The target was the bacterial enzyme 2-amino-4-hydroxy-6-hydroxymethyldihydropteridine pyrophosphokinase.

Target sequence: MSAHRYLIALGSNMRVPRIGGPRAVLRAAIDHIAAKGIAVDEVARIVTSAPVGPSQRRYANSAALVTSDLRPEAMLREMQAIERAFGRRRRGQRWRARPLDIDLILWSGVDFVSDRLAIPHPAFRIRPFVLGPAAEIAPLWRDPSTGLTLRQLSTRLTAPRPLPRARNTNRVNSARGPLAQSVEQLTFNQ

Starting minibinder: MLNPFLRKPAKEFVESFLFFEKGIRPSEIKDRENRKIFDRLYKIGYKLLKEGLTFRKIFLYFKKLM

Every structure and binding outcome described here was computed rather than measured.

## Candidate 1: S27V

Per the model, S27V probably impaired recognition of the target. Ser27, in a binder loop, had no steady target contact, and the valine variant could not be placed reliably, so the contacts did not explain the loss. The starting sequence remained the working design.

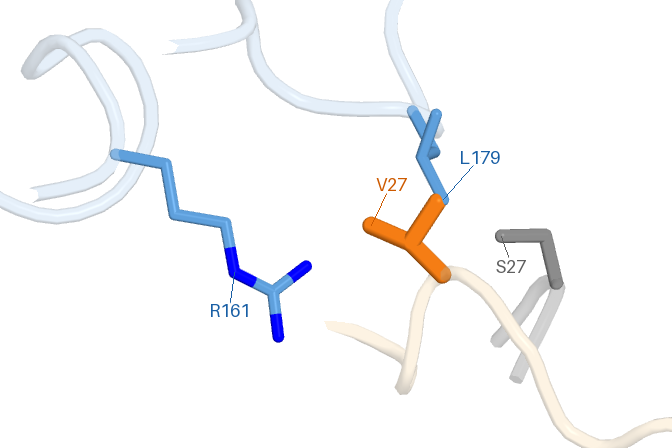
S27V laid onto the earlier pose, with the old side chain gray, the new one orange and target Arg161 and Leu179 blue. These views use one predicted model apiece and draw its polar contacts as dashes; the text follows the consensus of the predictions, so the two can differ.

## Candidate 2: K8H and F19L

The K8H/F19L form was predicted to perform worse than the working design and was dropped. In binder helix 1, Lys8 had lain near the like-charged target Arg127, while Phe19 had rested against target Ile126 and Leu157. The new pose was uncertain. Losing the aromatic ring may have outweighed any relief of repulsion, but the substitutions were not tested separately.

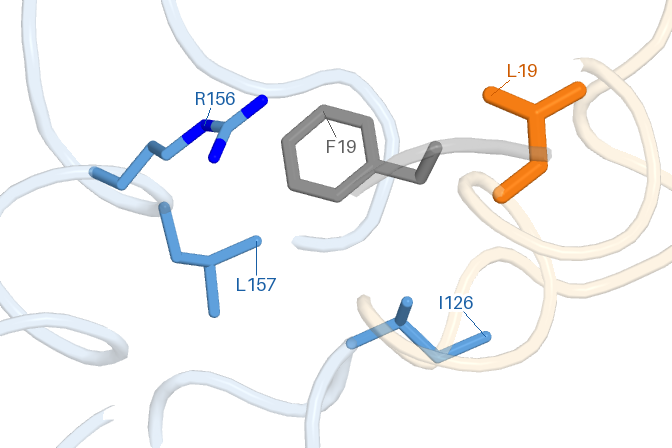
F19L laid onto the earlier pose, with target Ile126, Arg156 and Leu157.

## Candidate 3: S27Y and T54S

On this prediction, S27Y with T54S left binding about the same, and neither was kept. Binder position 27 still had no steady partner. The binder's loop residue Thr54 had packed and hydrogen-bonded against target Asp111, which serine only grazed. Other changes may have compensated: binder Ser16 gained a hydrogen bond to the backbone of target Pro122, and binder Phe55 exchanged that proline for target Val113 and Ile119.

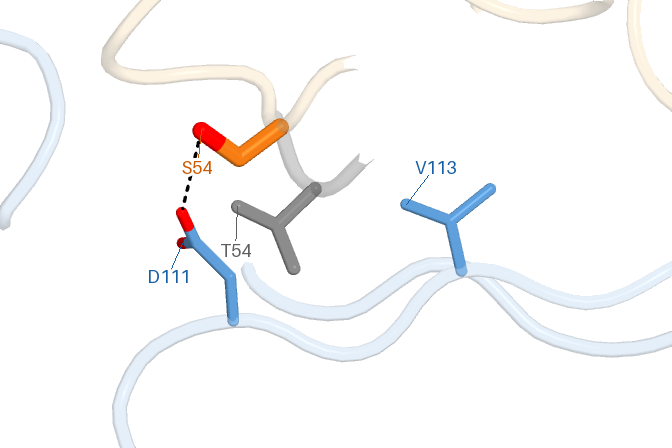
T54S with target Asp111 and Val113.

## Candidate 4: P9R

Following P9R, the binder was expected to bind more strongly. In its first helix, Pro9 had touched only target Pro122, whereas arginine also reached Ala118 and His121, although binder Ser16 lost its packing against target Arg125. The longer side chain probably covered more surface, and removing proline may also have steadied the helix. This candidate became the working design.

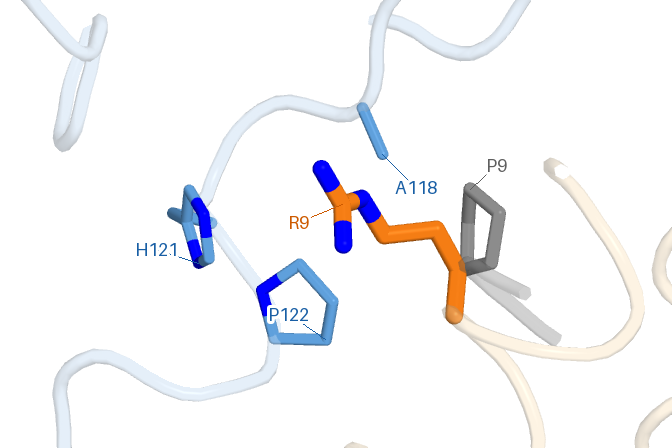
P9R with target Ala118, His121 and Pro122.

## Candidate 5: R56D

For R56D, the computed consequence was a loss in complex formation. Arg56, in binder helix 3, had formed a salt bridge with target Asp111 and lain against target Pro144. No dependable pose emerged, but aspartate would presumably turn that attraction into repulsion. The arginine stayed.

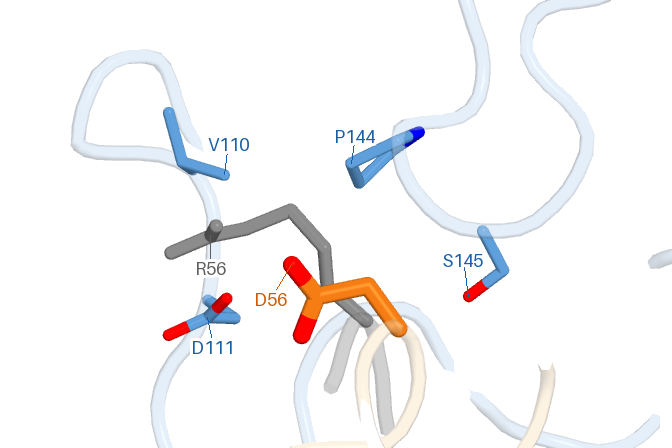
R56D with target Val110, Asp111 and Pro144.

## Candidate 6: E28L and D31A

Per the model, E28L with D31A probably weakened recognition, and the pair was discarded. Of these binder loop residues, Glu28 had formed a salt bridge with target Arg161, while Asp31 had no lasting target contact. Removing the bridge was a plausible cause, though the paired change and an unresolved pose left this open.

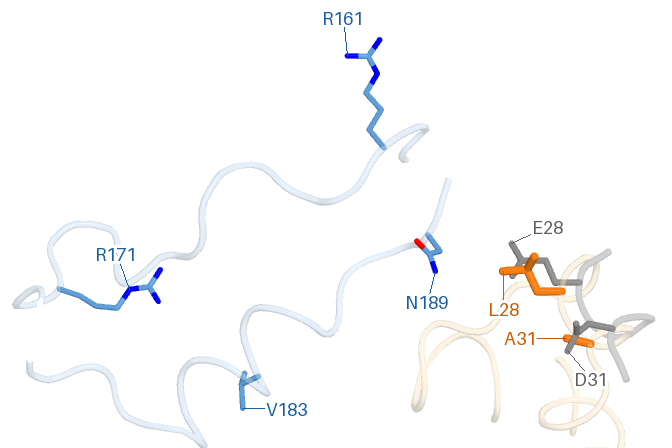
E28L and D31A with target Arg161, Arg171, Val183 and Asn189.

## Candidate 7: F13Y and R25G

The F13Y/R25G form performed far worse than the working design in the prediction and was set aside. Phe13, in binder helix 1, had contacted target Pro122, and the binder's loop residue Arg25 had sat near the similarly charged target Arg161. The variant's placement was unreliable. An added hydroxyl might have crowded the interface, or glycine might have loosened the loop.

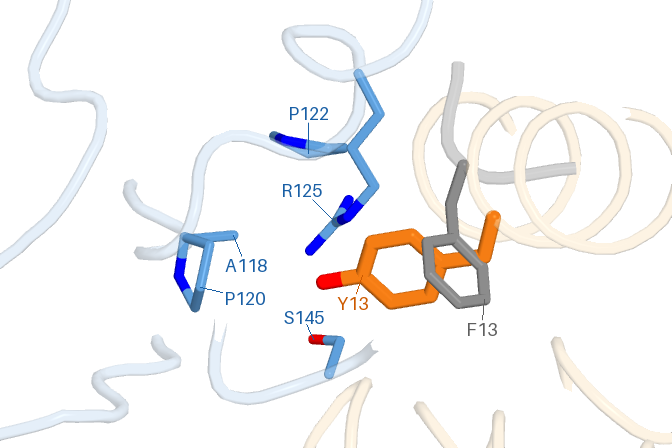
F13Y with target Pro120, Pro122 and Arg125.

## Candidate 8: F19R

On this prediction, F19R made binding far weaker, so binder Phe19 was retained. Its ring had covered target Ile126 and Leu157. Although the model settled on no clear arrangement, a charged group probably suited this hydrophobic patch poorly. The earlier leucine candidate was also consistent with a preference for a large nonpolar side chain.

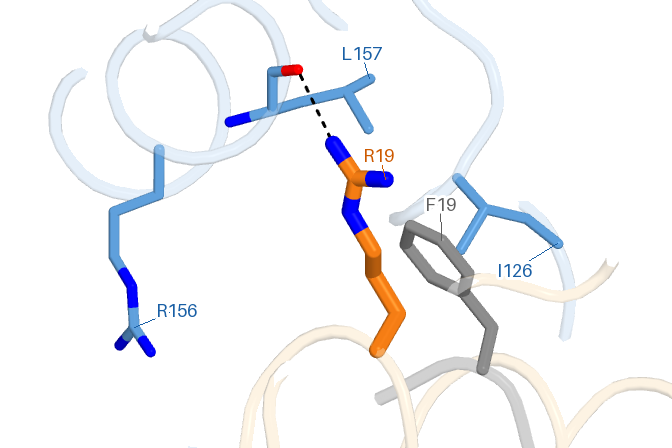
F19R with target Ile126, Arg156 and Leu157.

## Candidate 9: E12R and L53I

Following E12R and L53I, the binder was predicted to bind far more weakly, and neither was carried forward. Glu12, in binder helix 1, had packed against target Pro122 and Ala123 and formed a salt bridge with Arg127. The binder's loop residue Leu53 had merely brushed target Val113. Charge reversal seemed the likelier cause, but it was not isolated and the new pose was doubtful.

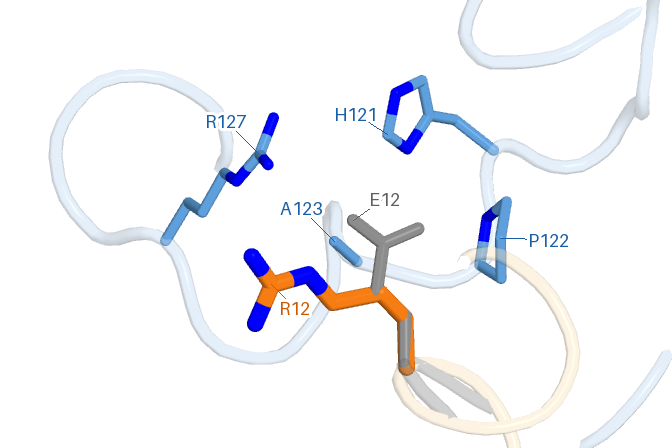
E12R laid onto the earlier pose, with target Pro122, Ala123 and Arg127.

## Candidate 10: R25L and E28Q

For R25L with E28Q, the modelled result was poorer complex formation, and the working design stood. These binder loop substitutions removed both a like charge near target Arg161 and that residue's salt-bridge partner. The geometry was uncertain, but as with E28L, losing the carboxylate may have been costly.

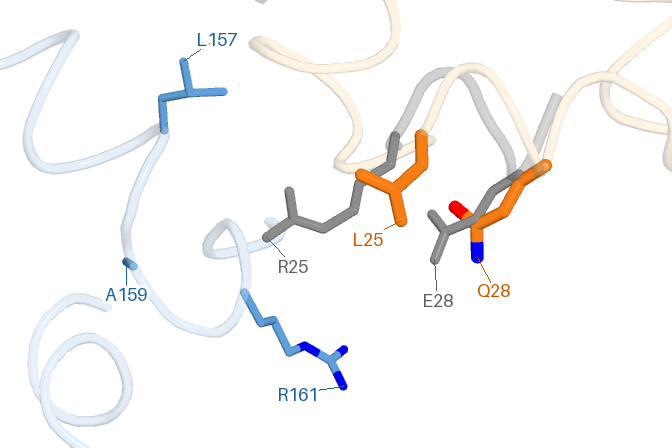
R25L and E28Q with target Leu157, Ala159 and Arg161.

## Candidate 11: G23E and N34F

Per the model, G23E with N34F probably impaired recognition, and both were dropped. Binder loop position 23 only skimmed target Arg161 before and after, and position 34, in binder helix 2, had no steady partner in either form. The contacts offered no explanation.

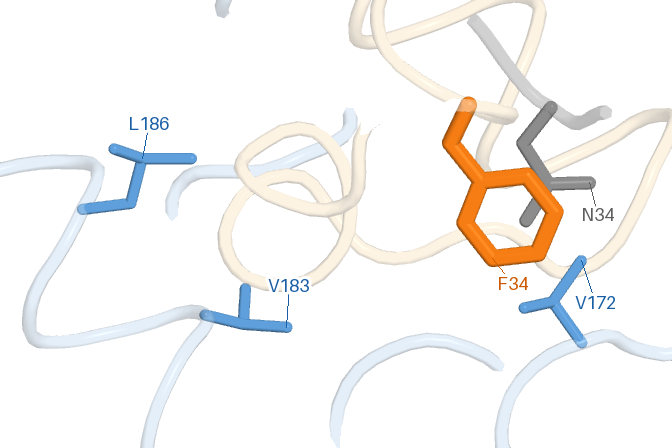
N34F with target Val172, Val183 and Leu186.

## Candidate 12: L53F and F59Y

The L53F/F59Y form was predicted to outperform the working design and replaced it. Binder loop position 53 still made only glancing contact with target Val113. Tyr59, in binder helix 3, lay against target Ser145 and Thr146 as phenylalanine had, while binder Thr54 lost its hydrogen bond to target Asp111. Tyrosine's hydroxyl may have suited its polar neighbours, but no new contact explained the gain or singled out either substitution.

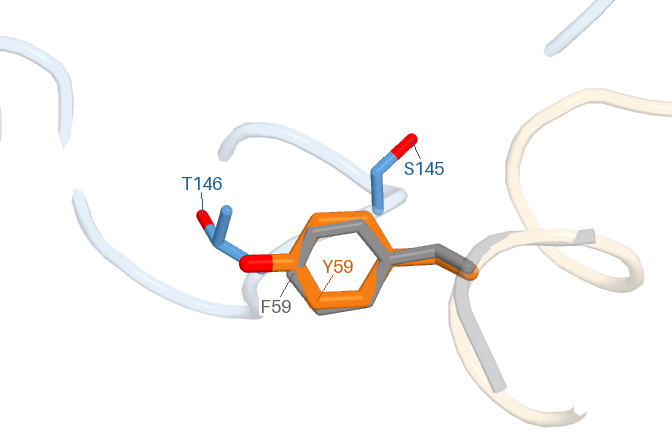
F59Y with target Ser145 and Thr146.

## Candidate 13: S16R

On this prediction, S16R made binding much weaker. In the working design, Ser16 of binder helix 1 had hydrogen-bonded to target Arg125. The variant could not be positioned with confidence, but arginine probably brought excess bulk and a like charge to that spot. The serine was kept.

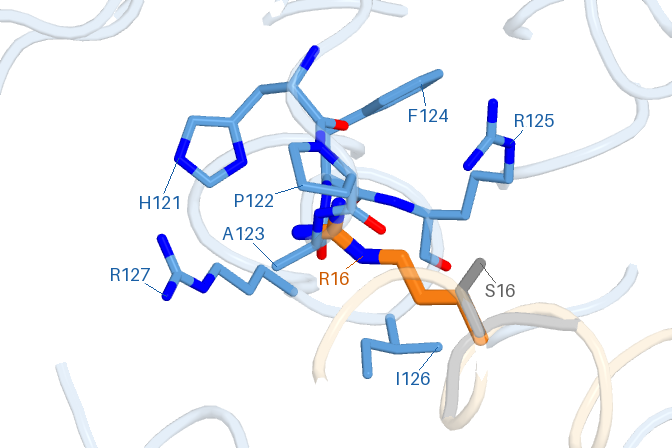
S16R laid onto the earlier pose, with target Pro122, Arg125 and Arg127.

## Candidate 14: F20W and F55M

Following F20W and F55M, the binder was expected to bind about as strongly as before, and neither was adopted. In its first helix, Trp20 kept phenylalanine's packing against target Leu153 and Arg156, added Arg125, and traded a backbone hydrogen bond with Arg156 for one to the Arg125 backbone. In its third helix, Met55 kept target Pro122 but exchanged Ala118 for Val113 and Pro120. Binder Asn3 lost its hydrogen bond to target Asp115, and binder Phe5 lost contact with target Ala118. Gains and losses apparently cancelled.

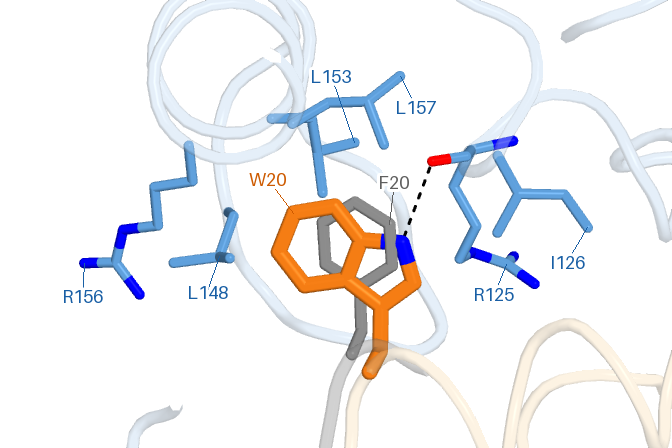
F20W with target Arg125, Leu153 and Arg156.

## Candidate 15: F13N and S27E

For F13N with S27E, the computed consequence was a large gain in complex formation, and both were kept. Asn13, in binder helix 1, still met target Pro122, and binder loop position 27 still lacked a steady partner, but the pose shifted. Binder Arg9 gained a hydrogen bond to target His121, and binder Thr54 regained its bond to target Asp111. Binder Asn3 moved its bond with target Asp115 to that residue's backbone, while binder Leu49 left target Val113. The smaller asparagine may have let the binder resettle, and glutamate may have complemented the arginine-rich target, but their contributions could not be separated.

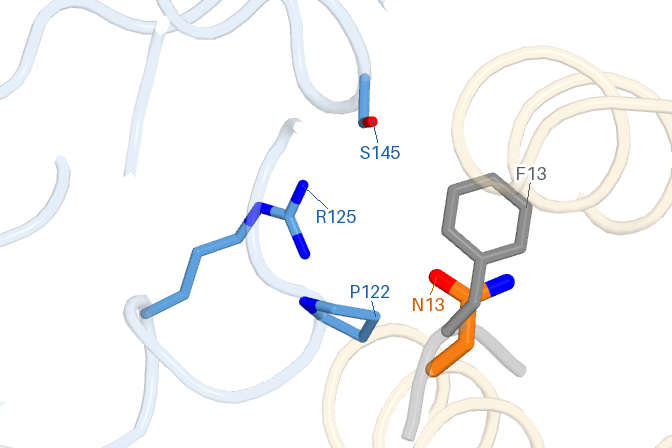
F13N with target Pro122, Arg125 and Ser145.

## What the predictions favored

The best design overall carried P9R, F13N, S27E, L53F and F59Y. It was predicted to bind far better than the start, through a confidently modelled interface.

Final sequence: MLNPFLRKRAKENVESFLFFEKGIRPEEIKDRENRKIFDRLYKIGYKLLKEGFTFRKIYLYFKKLM

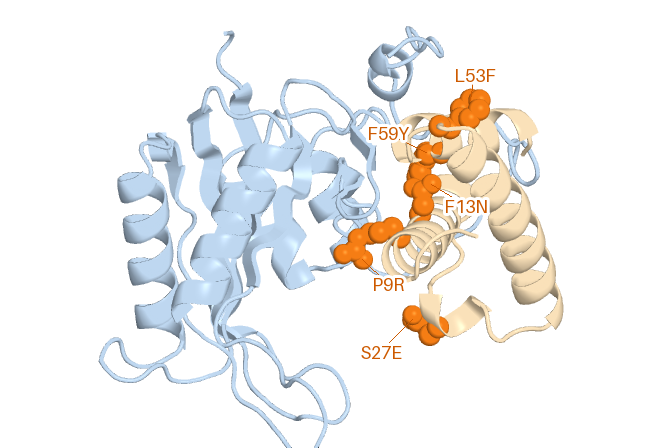
The final complex, with the target pale blue, the binder pale orange and the side chains that differ from the start as orange spheres.

The predictions favored an interface carried mainly by binder helices 1 and 3. In helix 1, they favored a long arginine at 9 reaching target His121, an acid at 12 facing target Arg127, a small polar residue at 16 beside target Arg125, and aromatic rings at 19 and 20 over target Ile126, Leu153 and Leu157. Binder Phe5, never varied, covered target Asp115 through Ala118. In helix 3, they favored a nonpolar side chain at 55, arginine at 56 opposite target Asp111, and an aromatic ring at 59, where nothing else was tried. Binder Asn13 and Tyr59 were supported only alongside Glu27 and Phe53, respectively.

The predictions disfavored arginine at binder positions 16 and 19, aspartate at 56 and, for unclear reasons, valine at 27. Paired substitutions also argued, less directly, against reversing the charge of binder Glu12 or removing that of binder Glu28.